The target was the DUF1905 domain-containing protein.

Target sequence: MQLRFSGEIWYWRGPAPFHFVTVPPAESEMIGEVAGVVTYGWGMIPASVTIGSTTVTTALWPKDGGYIVPIKKALQDREEIGVDDDVEIVLDVDA

Starting minibinder sequence: MKFTKKQLRLMAELIAEKYKKVFDKLGLSVDELYDFPLSHASDPNYKLTEEEYDKLSDKEFDAAIIYYGAIVIDNKEFKNSMIAEVLSV

In silico complex, binder last:
Amino acid sequence: MQLRFSGEIWYWRGPAPFHFVTVPPAESEMIGEVAGVVTYGWGMIPASVTIGSTTVTTALWPKDGGYIVPIKKALQDREEIGVDDDVEIVLDVDA
Amino acid sequence: MKFTKKQLRLMAELIAEKYKKVFDKLGLSVDELYDFPLSHASDPNYKLTEEEYDKLSDKEFDAAIIYYGAIVIDNKEFKNSMIAEVLSV
Repeated sequence: MQLRFSGEIWYWRGPAPFHFVTVPPAESEMIGEVAGVVTYGWGMIPASVTIGSTTVTTALWPKDGGYIVPIKKALQDREEIGVDDDVEIVLDVDA
Repeated sequence: MKFTKKQLRLMAELIAEKYKKVFDKLGLSVDELYDFPLSHASDPNYKLTEEEYDKLSDKEFDAAIIYYGAIVIDNKEFKNSMIAEVLSV
């Protein structure tokens, strides 16, 4: 399943200084349906994230009834993006 | 609270079993998760410093995303079951 959406990179200083983009509600619902959240519960989802010309693999985190996309350092460096930047994401989900 | 090496190894195995599809997608192994961040932190409350974060390899970053995702995000059923099993050894 492939999704395309835009979002702002936000910073969370948790157990590490992580960066994320929130998956919008409609796209999050589609991911949850494919992942079988009703049957198997919430958990991390394997995905590929493309921003600009760079594709990386990651795990989506469940949050607040939806999903967030980790924006790894390699992706930030290659595309020269960071906190508060708006990005267009192509997300490929292998639920 | 610090976990023993045996407990940390079991934790790595339980996370890899739960998230096998994630490990397969990322090309990550149980040993890589055990080596980092589990053995490095040895305590689920340990926070990576900015220096540690800046020096992470791509594989170490992936391992950190999975470990902290399993421990600190709002997936309480798996986390609680895992911790209870880990404490039993």

All structures and binding outcomes here were computed, not measured.

## Variant 1: binder Lys47 and Ala70

The variant changing lysine 47 to tryptophan and alanine 70 to leucine was predicted to bind less tightly than the running best, initially the starting design. Trp47, in a loop, kept the lysine's contact with target Pro15 and added Gly14, while position 70 still only grazed target Met44. These contacts did not explain the decline.

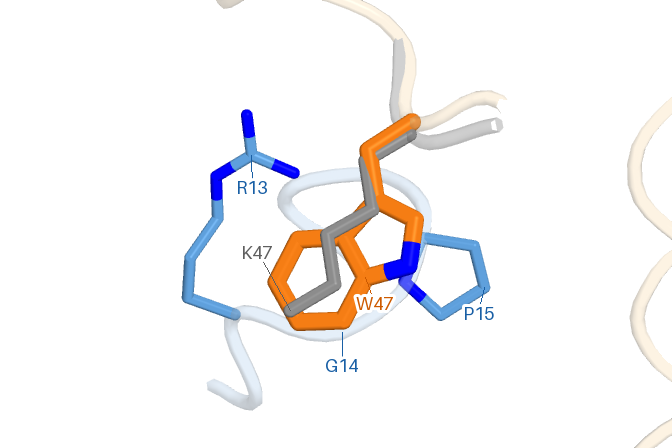
Lysine 47 to tryptophan near target Arg13, Gly14 and Pro15, with the old side chain gray, the new one orange and target residues blue. Dashes in these pictures mark polar contacts in a single prediction; the text counts only contacts that most of the models share.

## Variant 2: binder Tyr68 and Gly69

The predicted effect on binding of changing tyrosine 68 to phenylalanine and glycine 69 to valine was strongly unfavorable. In helix 5, Tyr68 had rested against target Pro15, Phe18 and Trp61, but Phe68 retained only Pro15. Val69 pressed on target Trp61, and binder Lys25 lost its hydrogen bond to target Ser48. Either the missing hydroxyl or the added bulk may have disturbed the aromatic cluster.

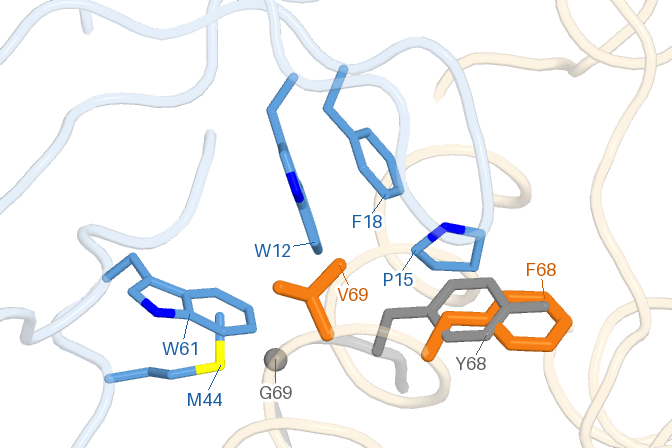
Tyrosine 68 to phenylalanine and glycine 69 to valine near target Pro15, Phe18 and Trp61.

## Variant 3: binder Val22 and Leu26

With valine 22 to isoleucine and leucine 26 to tyrosine, both in helix 2, the binder was expected to bind less tightly. Ile22 stayed against target Met44 and Pro46, and Tyr26 added hydrogen bonds to the target backbone at Ala47 and Thr58. However, binder Ile65 lost target Phe18, suggesting that larger side chains here compromised the fit elsewhere.

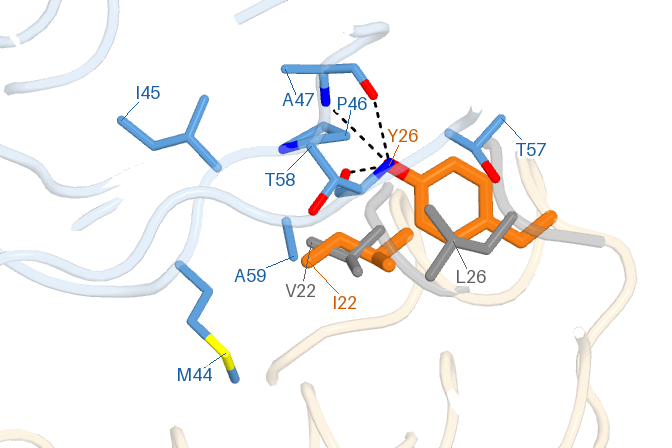
Valine 22 to isoleucine and leucine 26 to tyrosine near target Met44, Pro46, Ala47 and Thr58.

## Variant 4: binder Thr49 and Tyr68

For the binder carrying threonine 49 to valine and tyrosine 68 to isoleucine, the modelled association was strongly disfavored relative to the running best. No reliable binding arrangement emerged. Loop residue Thr49 had only brushed target Arg13, so the likelier cause was removing the ring that lay against target Pro15, Phe18 and Trp61, although neither substitution was tested alone.

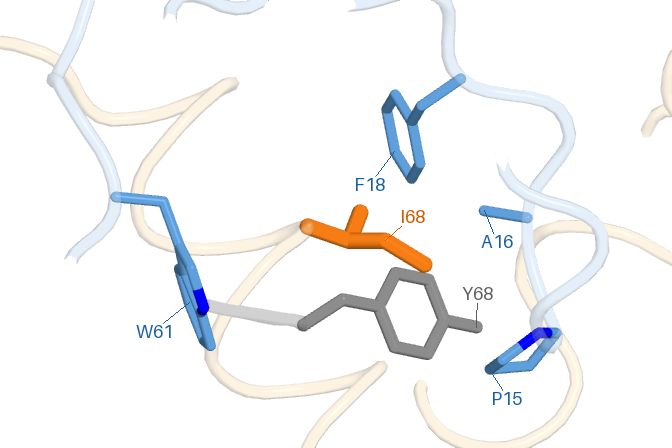
Tyrosine 68 to isoleucine with target Pro15, Phe18 and Trp61.

## Variant 5: binder Tyr19 and Gly69

The variant changing tyrosine 19 to valine and glycine 69 to methionine was predicted to bind less tightly than the running best. Loop position 19 exchanged target Gly43 and Met44 for Trp42. Met69 reached target Trp42, Met44, Trp61 and Pro62, but the backbone of binder Ile65 lost its hydrogen bond to target Trp61. The added nonpolar contact apparently could not offset these losses.

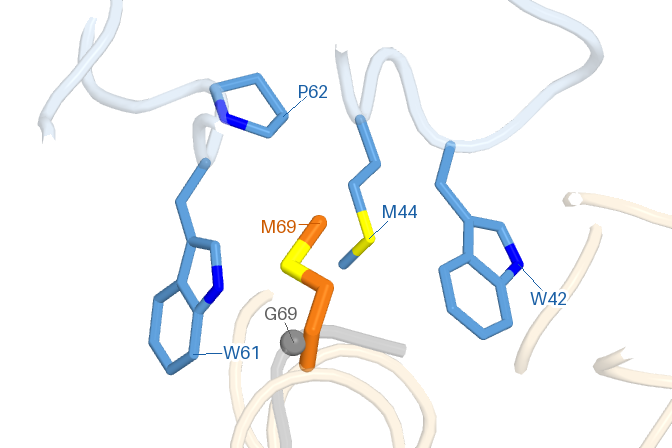
Glycine 69 to methionine among target Trp42, Met44, Trp61 and Pro62.

## Variant 6: binder Lys25 and Ile66

Changing lysine 25 to leucine and isoleucine 66 to lysine had a strongly unfavorable computed effect on binding. The binder could no longer be placed with confidence. Lys25 had formed a salt bridge with target Asp94 and a hydrogen bond to Ser48, both impossible for leucine. Ile66 had touched target Met44, a nonpolar neighbor poorly suited to a charge. Either mismatch could have been responsible.

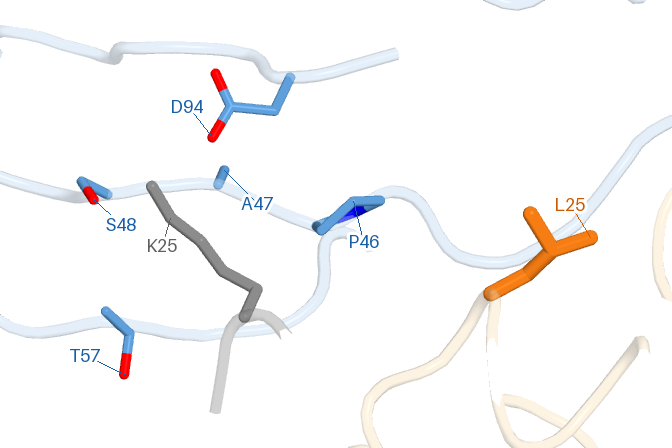
Lysine 25 to leucine, laid onto the earlier design's pose, near target Ser48 and Asp94.

## Variant 7: binder Val22 and Ile65

With valine 22 to isoleucine and isoleucine 65 to tyrosine, the binder was expected to bind far less tightly. Tyr65, in helix 5, kept target Phe18, Trp61 and Pro70 and added Phe20 and Ala59, hydrogen bonding to the latter's backbone. Ile22 also reached target Ala59. Yet hydrogen bonds to target Trp61, Ser48 and Trp42 disappeared, perhaps because the extra bulk strained the interface.

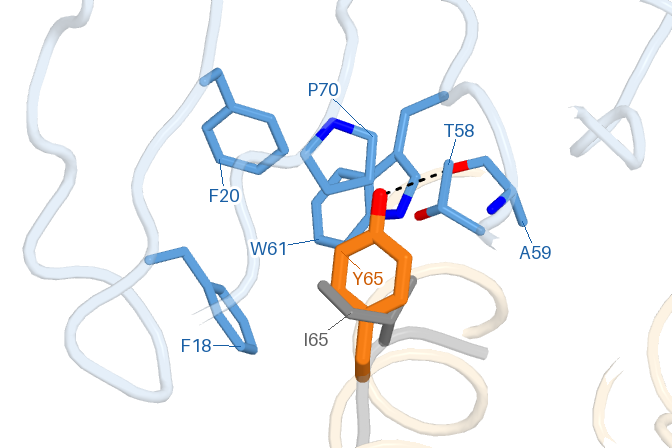
Isoleucine 65 to tyrosine among target Phe18, Phe20, Ala59 and Trp61.

## Variant 8: binder Lys47 and Ile73

For the binder carrying lysine 47 to valine and isoleucine 73 to methionine, the predicted association was about on par with the running best. Val47 still touched target Pro15. The longer Met73, in helix 5, kept target Trp61 and Pro62 and extended to Trp12 without evident benefit. Neither substitution was kept.

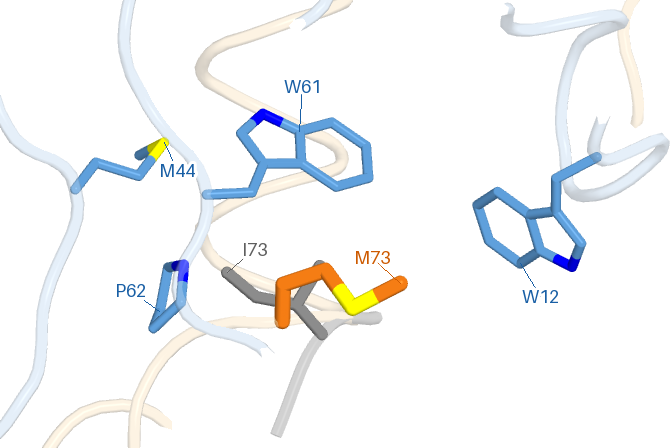
Isoleucine 73 to methionine near target Trp12, Trp61 and Pro62.

## Variant 9: binder Lys18 and Tyr46

The variant changing lysine 18 to isoleucine and tyrosine 46 to tryptophan was predicted to bind less tightly. Ile18, in helix 1, made fuller contact with target Tyr40, while loop position 46 still only skimmed target Pro15. Binder Asn75 lost its hydrogen bond to the backbone of target Trp42, but the contacts offered no firm explanation.

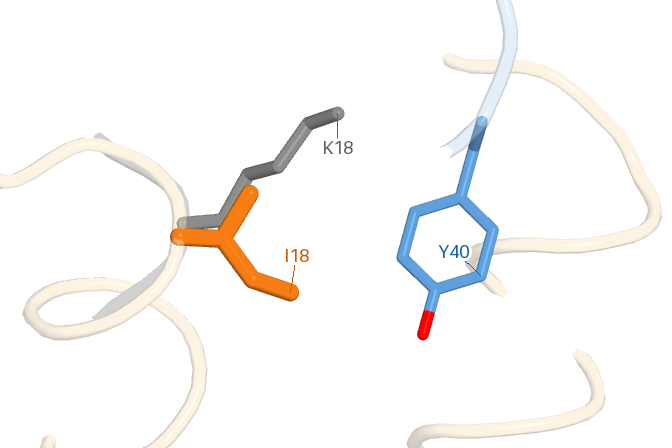
Lysine 18 to isoleucine beside target Tyr40.

## Variant 10: binder Leu26 and Ile65

The computed effect on binding of changing leucine 26 to valine and isoleucine 65 to valine was essentially null. Val26 preserved the contacts with target Thr57 and Thr58. Val65 lost target Phe18 but kept Pro70 and Trp61, including the backbone hydrogen bond. Both sites seemed to tolerate a smaller aliphatic residue, and the running best stayed unchanged.

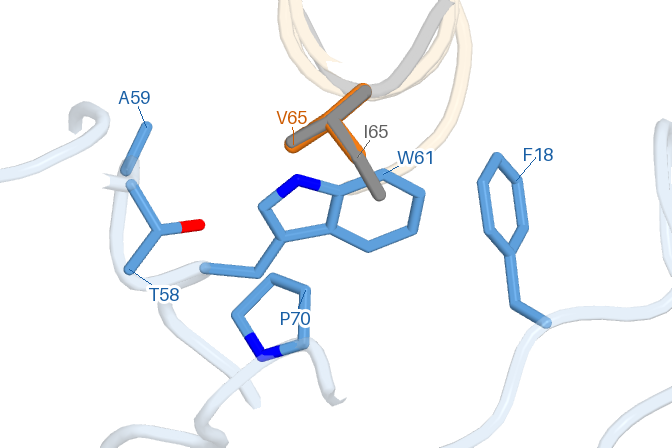
Isoleucine 65 to valine near target Phe18, Trp61 and Pro70.

## Variant 11: binder Leu26 and Lys47

With leucine 26 to valine and lysine 47 to glutamate, the binder was expected to bind about as tightly. Both positions kept their partners, and binder Tyr53 gained a hydrogen bond to the backbone of target Pro17. Charge at position 47 appeared to matter little beside the uncharged target Pro15. This pair was not adopted.

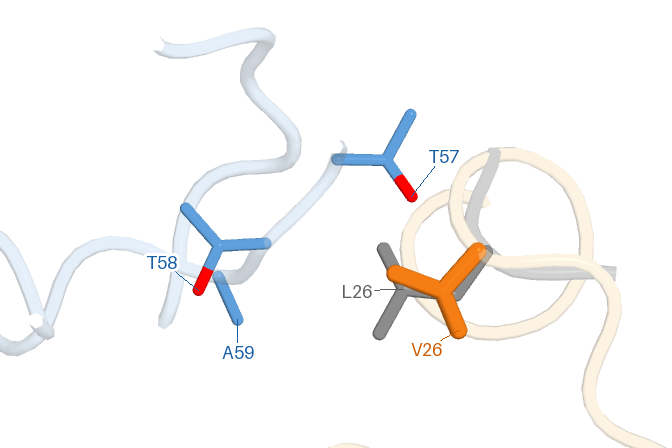
Leucine 26 to valine beside target Thr57, Thr58 and Ala59.

## Variant 12: binder Phe61 and Ala70

For the binder carrying phenylalanine 61 to aspartate and alanine 70 to tyrosine, both in helix 5, the modelled association was strongly disfavored. No dependable complex was obtained. Phe61 had lain against target Phe18 and Lys72, and aspartate may have been too short to replace it. Alternatively, tyrosine may have crowded the space beside target Met44, where leucine had also accompanied a decline.

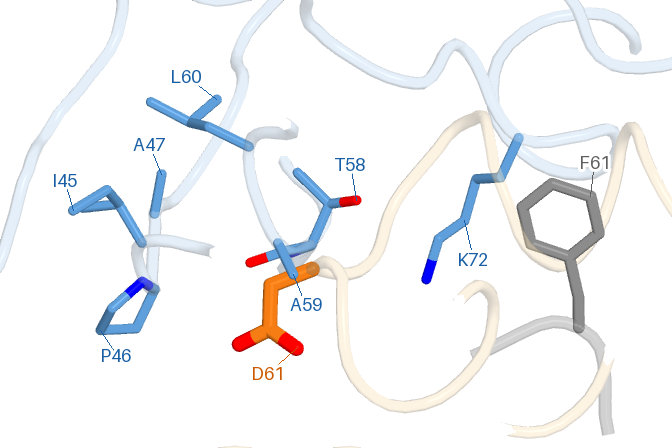
Phenylalanine 61 to aspartate, laid onto the earlier design's pose, with target Ala59, Leu60 and Lys72.

## Variant 13: binder Leu26 and Tyr53

The variant changing leucine 26 to valine and tyrosine 53 to phenylalanine was predicted to bind more tightly, and it became the running best. In helix 4, Tyr53 had touched only target Pro17, whereas Phe53 also met Ala16 and Phe18. Losing the hydroxyl plausibly let the ring settle onto this nonpolar patch. Val26 kept target Thr57 and Thr58 and had appeared in two neutral variants, so Phe53 was the likelier contributor, though it was not isolated. The gain came despite binder Ile66 and Asn75 losing their target contacts.

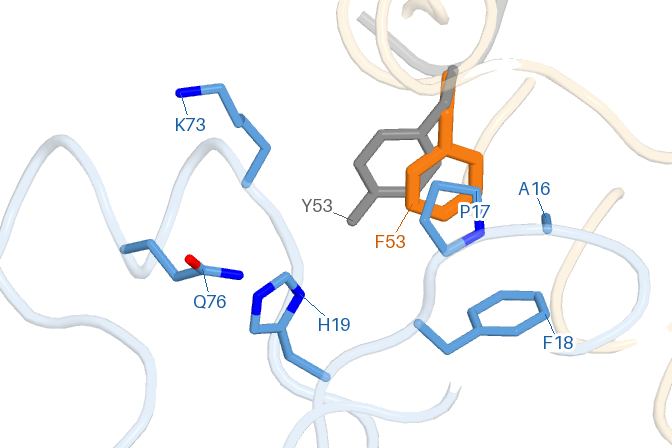
Tyrosine 53 to phenylalanine near target Ala16, Pro17 and Phe18.

## Variant 14: binder Asp58 and Tyr68

Changing aspartate 58 to tyrosine and tyrosine 68 to methionine had a strongly unfavorable predicted effect on binding. The binder's placement became uncertain. Asp58, in helix 5, had made only glancing contact with target Ala74, so suspicion fell again on the loss of Tyr68. A flexible methionine probably could not reproduce its fit against target Phe18 and Trp61.

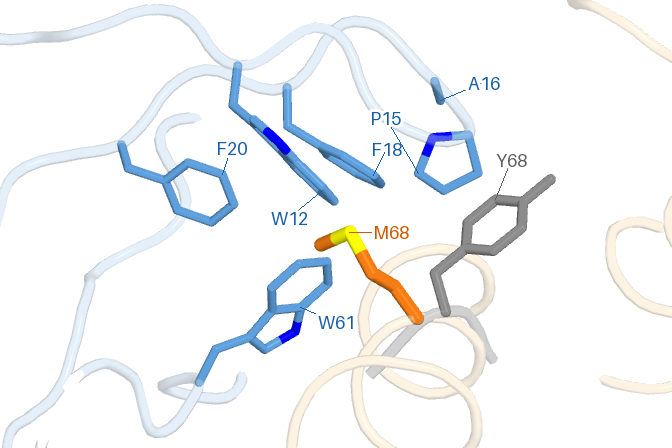
Tyrosine 68 to methionine with target Pro15, Phe18 and Trp61.

## Variant 15: binder Leu48 and Phe61

With leucine 48 to isoleucine and phenylalanine 61 to glutamate, the binder was expected to bind far more tightly, and both substitutions were carried forward. Ile48 preserved the loop's backbone hydrogen bonds to target Arg13 and Pro15. Phe61 had by then touched only target Lys72, whereas Glu61 also reached Lys73 and hydrogen bonded to its backbone. Binder Phe53 engaged that lysine too. A long acidic side chain plausibly suited this positive patch, although the two substitutions were not separated.

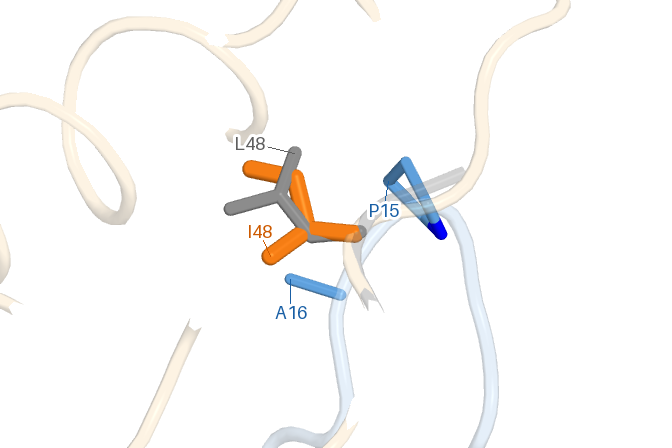
Leucine 48 to isoleucine beside target Pro15 and Ala16.

## Variant 16: binder Lys25 and Ile48

For the binder carrying lysine 25 to arginine and isoleucine 48 to lysine, the predicted association was strongly disfavored relative to the running best. The binder shifted, neither new residue held a consistent contact, and binder Tyr19 and Val22 left target Met44. Arginine kept the charge but may have fitted poorly between target Ser48 and Asp94, or Lys48 may have been repelled by target Arg13.

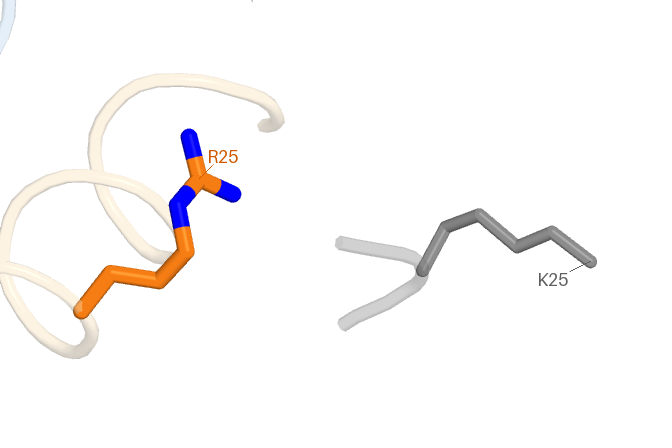
Lysine 25 to arginine, with the old binder laid onto the new pose and no target residue close enough to draw.

## The final design

The best design overall was variant 15, which carried Val26, Ile48, Phe53 and Glu61. It was predicted to bind far more tightly than the starting design, through a confidently modelled interface.

Final sequence: MKFTKKQLRLMAELIAEKYKKVFDKVGLSVDELYDFPLSHASDPNYKITEEEFDKLSDKEEDAAIIYYGAIVIDNKEFKNSMIAEVLSV

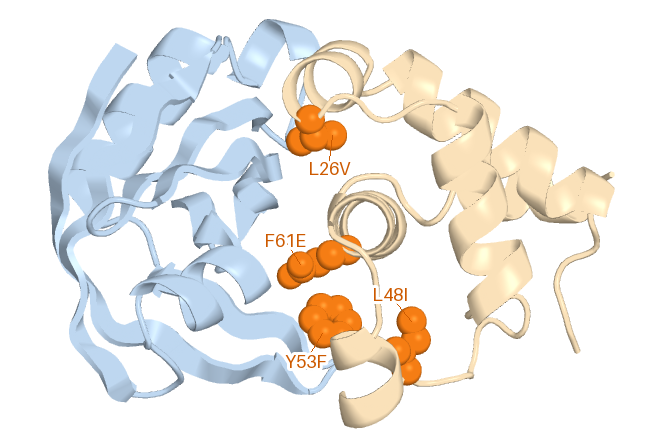
The final complex, with the target pale blue, the binder pale orange and the substituted side chains as orange spheres.

The predictions favored a nonpolar center with specific polar contacts around it. Binder Tyr68 and a modest aliphatic residue at 65 covered the region around target Phe18 and Trp61, while Phe53 lay along target Ala16 to Phe18. Binder Tyr19, Val22 and Ile66 surrounded target Met44, and either valine or leucine served at position 26. The favored polar features were binder Lys25 facing target Ser48 and Asp94, backbone hydrogen bonds from an aliphatic residue at binder position 48, and acidic binder residues Asp58, Glu61 and Asp62 near target Lys72 and Lys73.

Although substitutions always came in pairs, the predictions argued against replacing binder Tyr68 or Lys25, enlarging positions 22, 26, 65, 69 or 70, or placing lysine at 48 or 66. Larger side chains often added contacts without improving predicted binding, particularly when existing hydrogen bonds were lost.